Nanobody variants against human phosphomannomutase 1

The target is human phosphomannomutase 1: AVTAQAARRKERVLCLFDVDGTLTPARQKIDPEVAAFLQKLRSRVQIGVVGGSDYCKIAEQLGDGDEVIEKFDYVFAENGTVQYKHGRLLSKQTIQNHLGEELLQDLINFCLSYMALLRLPKKRGTFIEFRNGMLNISPIGRSCTLEERIEFSELDKKEKIREKFVEALKTEFAGKGLRFSRGGMISFDVFPEGWDKRYCLDSLDQDSFDTIHFFGNETSPGGNDFEIFADPRTVGHSVVSPQDTVQRCREIFFPETAHEA

The starting nanobody, numbered sequentially along its chain: QLQLVESGGGLVQPGGSLRLSCEASGFYFRYLIPGWYRQAPGKQRELVAFIDTDGSTTYADSVKGRFTISRDNAKNTVYLQMNSLRPEDTAIYYCATGVFRPGRTESTNAYWGKGTPVTVSS

Modelled complex:
Amino acid sequence: AVTAQAARRKERVLCLFDVDGTLTPARQKIDPEVAAFLQKLRSRVQIGVVGGSDYCKIAEQLGDGDEVIEKFDYVFAENGTVQYKHGRLLSKQTIQNHLGEELLQDLINFCLSYMALLRLPKKRGTFIEFRNGMLNISPIGRSCTLEERIEFSELDKKEKIREKFVEALKTEFAGKGLRFSRGGMISFDVFPEGWDKRYCLDSLDQDSFDTIHFFGNETSPGGNDFEIFADPRTVGHSVVSPQDTVQRCREIFFPETAHEA
Amino acid sequence: QLQLVESGGGLVQPGGSLRLSCEASGFYFRYLIPGWYRQAPGKQRELVAFIDTDGSTTYADSVKGRFTISRDNAKNTVYLQMNSLRPEDTAIYYCATGVFRPGRTESTNAYWGKGTPVTVSS
């Protein structure tokens, strides 16, 4: 009889994973057992990763440098603005090329002017970090200490500092194709519409997958996996740990052995 | 640079009314959270009222029911309508603003006006 494995190999299936909290503990290296399982899974489907971090950070977490592009069929760094397919760099997109210099300066200058009016108990430095796919805006400044970041986060919860700032940006730049998402404790990101993790899906359309499974741990509204999880081009899976990710993949792709744990 | 100019102060009898105005320039007023503060002779400066970007208002207990803060974003102006004035309302009234909601007794305002004196005396 035809096995479930044989049917999956004839269909073009991709399993696409978030990194932090899905394949690894946050900002830590992948467990060797999870890495080994992913290579076993790769015998049945293609595998890929998408993360908000740059390539170097993803590579460090998932292997020993450039091993990541050998171990995964697809590597999407910076939400997919940096794309590796089958070990080859195919695309690198930038916010300045997409938005144009005029809009970008209007955005930056508004943020600087707004933050000049924002008097906090403490302010440090690095208020705007310019990345390939986004601006990261931090009212206290990213150079703050851990204690200072915790202090700001508590104040922000009570006074909705970042929320009000984002609402002002949404109003001022309405219709300009910008999106906003909260970033950790002290910042938020500004990026072009569609440049969340869904960006990688536009690239994948040309690869003609029958099914793209997405696994992520921040899949609620406002989380960084929400858009790609909810996108009709994916079959979304919400997971709580790397071990949960492995178990879910076993149930889907190795049903003959899923219950033997 | 953001500037704040108060007007409308003066001398008034107890029970009278005054309307203070504060015109802002140099930044998008609709994103500001302006307020009125006052400092009587020999006293600490205190919050009177502020108005958030959504129009919601907060008042000091001593003025609640008598004073009304409002904003006109088209004119970049915040107002304080002061009714049923009492001698204890005598103070220099300051307009102040930032983009951060102030506490009732503390100021996180980035900019302050020069103030407009109000005297309530028979």
């Amino acid at each position: 009889a035809v096995t479930a494995q044989a049917a999956r190999r004839k269909e073009r299936v991709l399993c696409l994973f978030d990194v932090d909290g899905t394949l690894t503990p946050a900002r830590q290296k992948i467990d060797p057992e999870v890495a080994a399982f992913l290579q076993k899974l790769r015998s049945r489907v293609q595998i890929g990763v998408v993360g908000g971090s740059d390539y170097c950070k993803i590579a460090e977490q998932l292997g020993d440098g450039d091993e990541v592009i050998e171990k995964f069929d697809y590597v999407f760094a910076e939400n997919g603005t940096v794309q590796y397919k089958h070990g080859r760099l195919l695309s690198k997109q930038t916010i300045q090329n997409h938005l144009g210099e005029e809009l970008l300066q209007d955005l930056i200058n508004f943020c600087l002017s707004y933050m000049a009016l924002l008097r906090l108990p403490k302010k440090r430095g690095t208020f705007i970090e310019f990345r390939n796919g986004m601006l990261n805006i931090s009212p206290i400044g990213r150079s703050c200490t851990l204690e200072e970041r915790i202090e700001f986060s508590e104040l922000d919860k009570k006074e909705k500092i970042r929320e009000k700032f984002v609402e002002a940006l949404k109003t001022e730049f309405a219709g300009k194709g910008l999106r906003f998402s909260r970033g950790g404790m002290i910042s938020f990101d500004v990026f072009p519409e569609g440049w969340d993790k869904r960006y990688c899906l536009d690239s994948l359309d040309q690869d003609s997958f029958d099914t793209i499974h997405f696994f992520g741990n921040e899949t609620s509204p406002g989380g960084n996996d929400f858009e790609i999880f909810a996108d009709p081009r994916t079959v979304g899976h919400s997971v709580v740990s790397p071990q949960d990710t492995v178990q879910r993949c076993r149930e889907i792709f190795f049903p003959e052995t899923a219950h033997e744990a | 640079q953001l500037q704040l100019v108060e007007s409308g102060g003066g001398l008034v009898q107890p029970g009278g009314s005054l309307r203070l105005s504060c015109e802002a320039s140099g930044f998008y007023f609709r994103y500001l959270i302006p307020g009125w503060y006052r400092q009587a002779p020999g006293k600490q400066r205190e919050l009177v009222a502020f108005i958030d970007t959504d129009g919601s208002t907060t008042y000091a207990d001593s003025v609640k029911g008598r004073f009304t803060i409002s904003r006109d974003n088209a004119k970049n102006t915040v107002y304080l309508q002061m009714n049923s004035l009492r001698p204890e309302d005598t103070a220099i009234y300051y307009c102040a603003t930032g983009v951060f909601r102030p506490g009732r007794t503390e100021s996180t305002n980035a900019y302050w006006g020069k103030g407009t004196p109000v005297t309530v005396s028979s």

All structures and outcomes here are computed predictions, with no affinity measurements behind them.

1. What happens when the nanobody's CDR3 changes from F to R at position 100? The modelled interface deteriorates sharply. F100 lies against the target's L118, L155, E159 and I161, whereas the R100 variant cannot be placed reliably. A charged side chain probably suits this largely nonpolar patch poorly, even with E159 nearby. The starting design remains the parent, the best design so far.

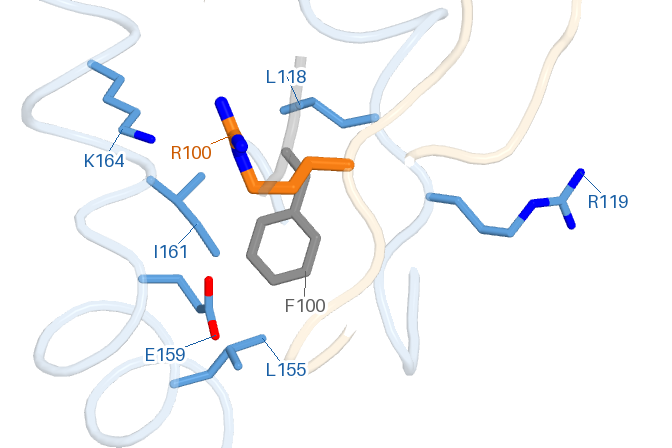
F to R at position 100, with the old side chain gray, the new one orange, and target residues including L118, L155, E159 and I161 blue. Throughout, dashed lines are the polar contacts of just the one model drawn; the discussion ignores those that don't recur across predictions.

2. How does A to I at position 110 in CDR3 fare? It is expected to reduce affinity and is dropped. A110 rests on the target's L117, and with isoleucine no dependable binding arrangement emerges. There may be too little room for a larger, branched side chain.

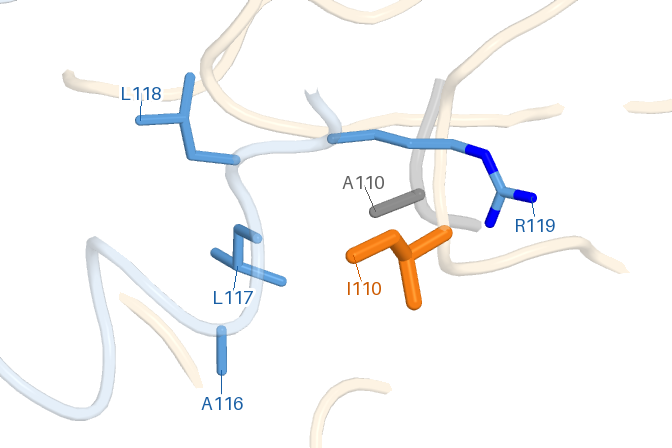
A to I at position 110, beside target residues A116, L117, L118 and R119.

3. What follows from T to S at position 108 in CDR3? The modelled interface is essentially unchanged, so the parent stays. Either residue only grazes the target's R119, suggesting that threonine's extra methyl group contributes little.

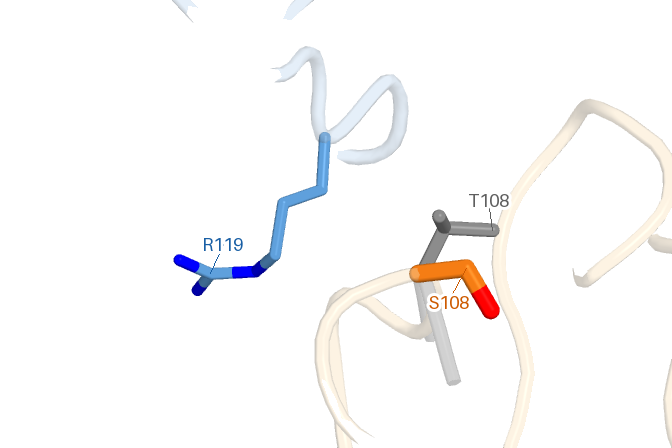
T to S at position 108, near the target's R119.

4. What is the effect of V to I at position 99 in CDR3? Predicted affinity holds about level, and the parent keeps V99. Both side chains meet the target's Y114, L117 and L118, so this hydrophobic patch seems to tolerate the extra carbon. However, the backbone hydrogen bond to L117 disappears, as do the binder's Y31 contact with target T171 and its D52 salt bridge to target K164.

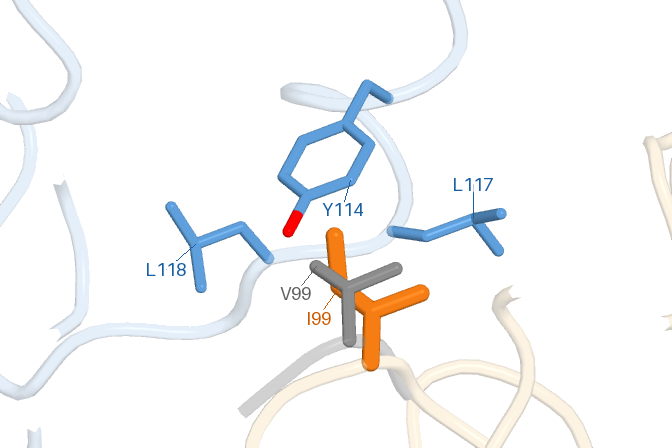
V to I at position 99, with target residues Y114, L117 and L118.

5. How does the design respond to F to M at position 100? The modelled interface improves, and this variant becomes the parent. Of the target residues that F100 contacts, M100 retains only L118. A flexible nonpolar chain may settle more easily than a rigid ring, but the contacts alone do not explain the gain.

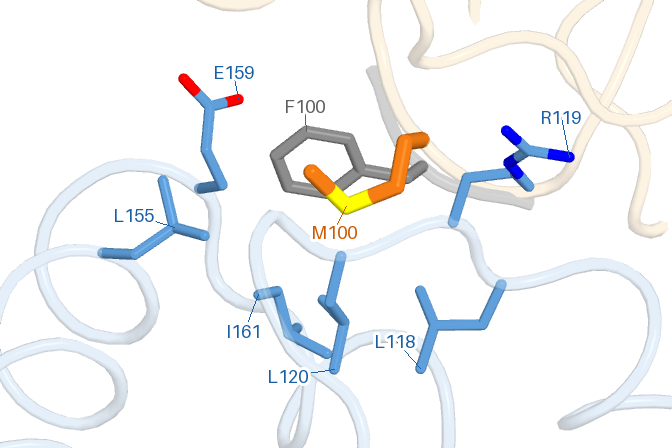
F to M at position 100, among target residues including L118, L155, E159 and I161.

6. What does V to M at position 99 do? This mutation is expected to enhance affinity and is carried forward. M99 keeps valine's contacts with the target's Y114, L117 and L118, including the backbone hydrogen bond to L117, while neighbouring M100 now reaches target L155. The unbranched chain may let the loop sit more snugly.

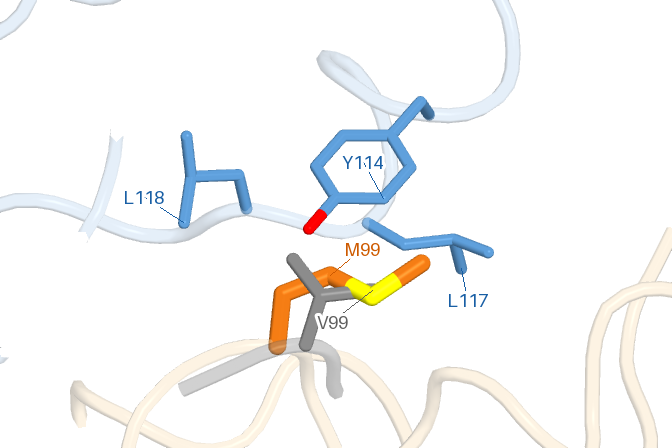
V to M at position 99, against target residues Y114, L117 and L118.

7. What comes of M to G at position 100? A large reduction in affinity is expected, so M100 stays. In the current parent's model it contacts the target's L118, L120, L155, E159 and I161, while glycine merely brushes L118. The binder's R101 also loses its salt bridge to target E159. New contacts from binder I33 and R101 to target K164 apparently cannot compensate.

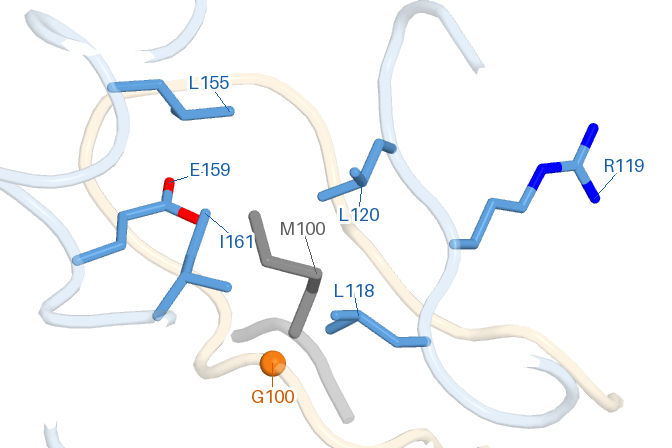
M to G at position 100, with target residues including L118, L120, L155 and I161.

8. And M to Q at position 100? The modelled interface deteriorates, leaving the parent in place. Q100 touches the target's L118 and R119 and hydrogen bonds to the R119 backbone, but gives up methionine's other contacts. The binder also loses the M99 backbone bond to L117 and the R101 salt bridge. Although similar in length, a polar amide seems a poor substitute for methionine here.

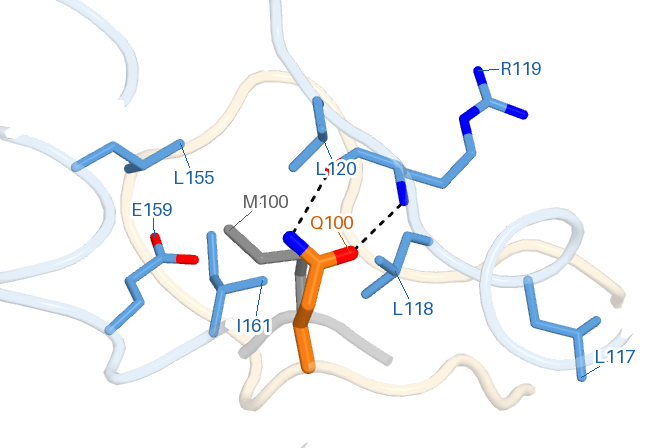
M to Q at position 100, near target residues including L118, R119 and E159.

9. What results from combining R to Y at position 30, M to L at position 99, M to Y at position 100 and S to E at position 107? Together they are expected to reduce affinity greatly, and none is kept. Besides the methionine contacts, the parent has a salt bridge from R30 to target E172 and a backbone hydrogen bond from S107 to target R119. The variant has no trustworthy placement, and no single mutation can be blamed.

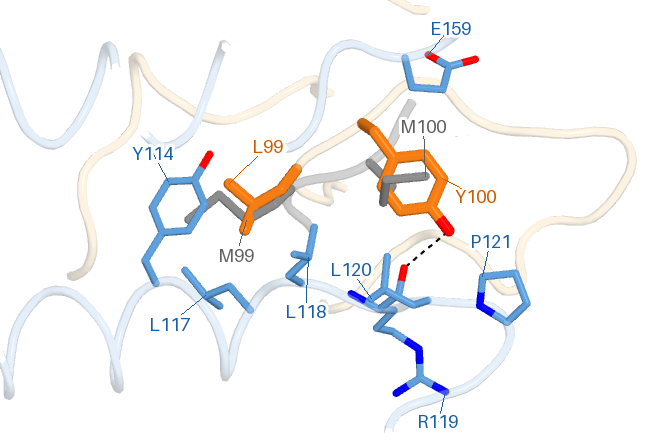
M to Y at position 100 and M to L at position 99, with target residues including Y114, L117, L118 and E159.

10. How does Y to N at position 31 in CDR1 turn out? The modelled interface deteriorates severely, and Y31 is retained. Tyrosine lies against the target's F110, A168 and E172 and hydrogen bonds to E172. With asparagine the binding geometry becomes uncertain, plausibly because a short polar side chain cannot span the same surface.

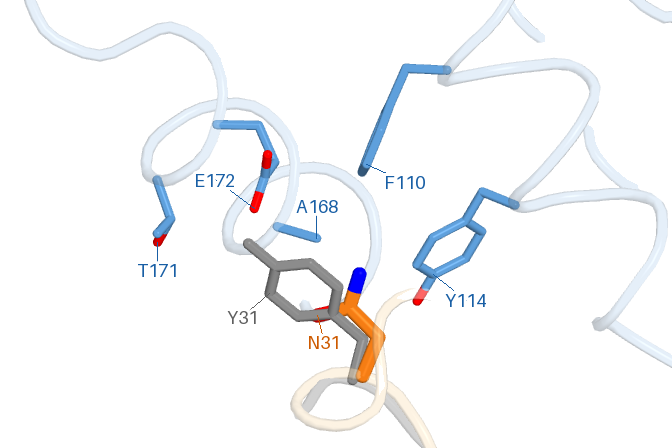
Y to N at position 31, with the variant laid onto the parent's pose beside target residues F110, Y114, A168, T171 and E172.

11. What about Y to F at position 31, M to D at position 100, R to I at position 101 and S to G at position 107 together? Predicted affinity falls steeply, and the parent stands. The variant cannot be positioned with confidence. It removes the Y31 hydroxyl and the R101 charge that pairs with target E159, and introduces an acid where M100 meets E159. Any of these could contribute.

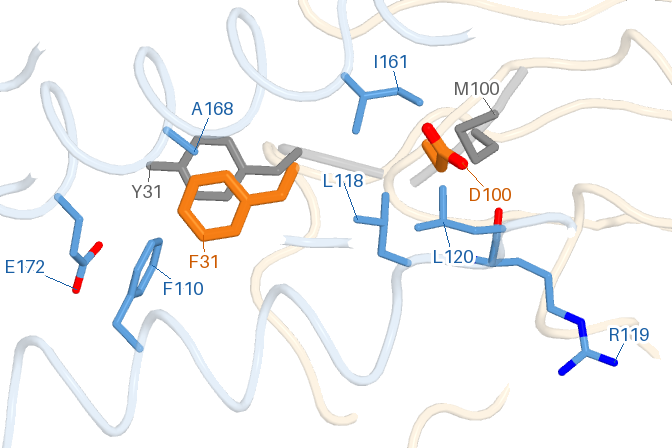
M to D at position 100 and Y to F at position 31, with target residues including F110, L118, I161 and E172.

12. How do R to K at position 30, M to V at position 99, M to G at position 100 and N to Y at position 109 act jointly? The modelled interface deteriorates greatly, so the set is discarded. K30 lacks arginine's salt bridge to target E172, and G100 gives up methionine's broad packing. V99 preserves the contacts of M99, while Y109, like asparagine, only skims target R119. The loss fits trial 7, though the individual effects are not separated.

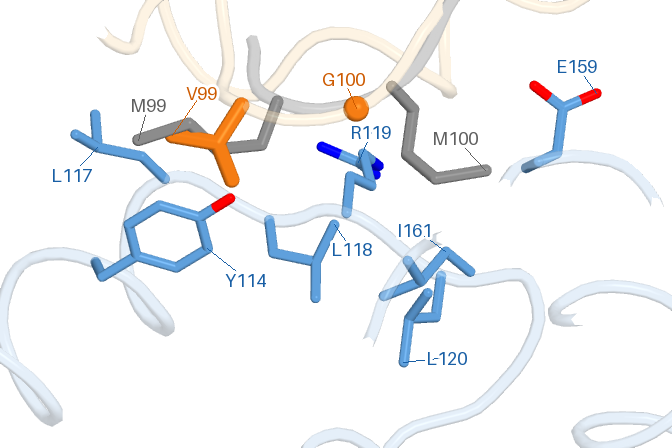
M to V at position 99 and M to G at position 100, near target residues including Y114, L117, L118 and I161.

13. What happens with R to K at position 101? It is expected to reduce affinity substantially, and R101 stays. Arginine forms a salt bridge with the target's E159, yet the lysine variant finds no convincing arrangement despite having the same charge. Arginine's longer reach or broader hydrogen-bonding group may be what matters.

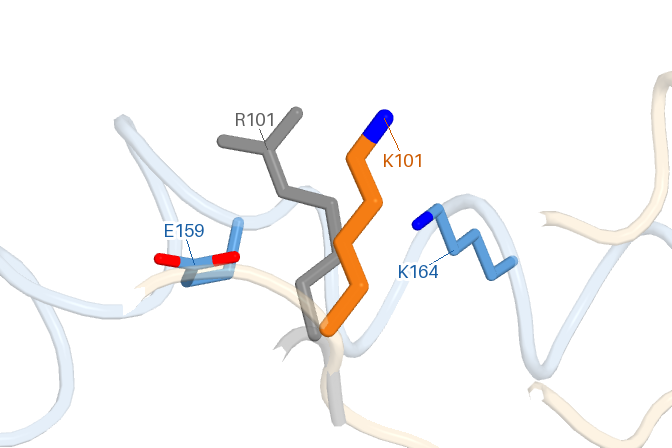
R to K at position 101, with target residues E159 and K164.

14. What is the combined effect of Y to P at position 28, M to V at position 99, M to G at position 100 and N to Y at position 109? The modelled interface improves, making this the new parent. P28 gives up tyrosine's contact with target F110, V99 keeps the contacts of M99, and G100 and Y109 touch the target only lightly. The binder's R101 gains a contact with L118 and a hydrogen bond to the R119 backbone, while Y31 gains one to the E172 backbone. Glycine may let R101 take over some of methionine's role, but trials 7 and 12 show that it is not sufficient. Trial 12 differs only in having Y28 and K30, so P28, R30 or both appear to tip the balance.

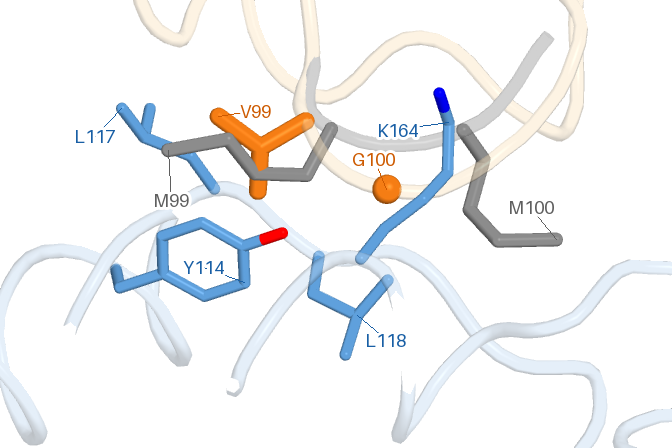
M to G at position 100 and M to V at position 99, with the old binder laid onto the new pose beside target residues Y114, L117, L118 and K164.

15. Where do Y to V at position 31, V to L at position 99, G to V at position 100 and Y to F at position 109 lead? They are expected to reduce affinity, and the parent is kept. V31 contacts only target A168, without tyrosine's hydrogen bonds, and L99 lacks the backbone bond to target L117. V100 meets the target's E159 and I161, while R101 loses its hold on L118, R119 and I161, perhaps through crowding. F109 remains peripheral. No one mutation is isolated as the cause.

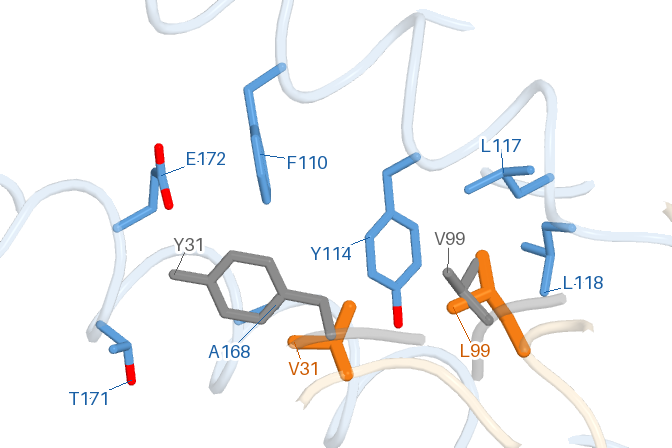
Y to V at position 31 and V to L at position 99, with target residues including F110, Y114, L117, A168 and E172.

The best design overall comes from trial 14: QLQLVESGGGLVQPGGSLRLSCEASGFPFRYLIPGWYRQAPGKQRELVAFIDTDGSTTYADSVKGRFTISRDNAKNTVYLQMNSLRPEDTAIYYCATGVGRPGRTESTYAYWGKGTPVTVSS

It differs from the start by Y to P at position 28, F to G at position 100 and N to Y at position 109. Its modelled interface is much improved over the start, though predicted with only moderate confidence.

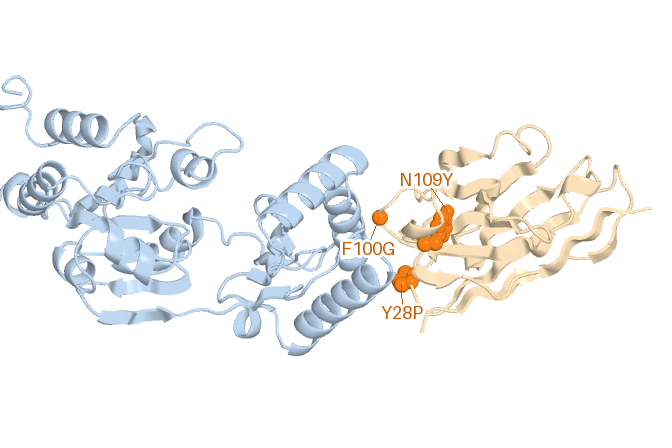
The final complex, with the target pale blue, the binder pale orange and the side chains that differ from the start as orange spheres.

The predictions favor a binder that covers the target's hydrophobic Y114, L117 and L118 with nonpolar residues, here L2, F27, V99 and A110. Position 99 does well with valine or methionine, both of which keep the backbone bond to L117. Tyrosine is favored at 31, spanning target F110 to E172, and arginine at 101, pairing with target E159. The binder's D52 adds a salt bridge to K164, although it is never varied.

Position 100 depends on context: methionine is the best single substitution tried, while glycine succeeds only in the combination that includes P28 and R30. The predictions argue against arginine or glutamine at 100, a bulky isoleucine at 110, smaller side chains at 31 and lysine at 101.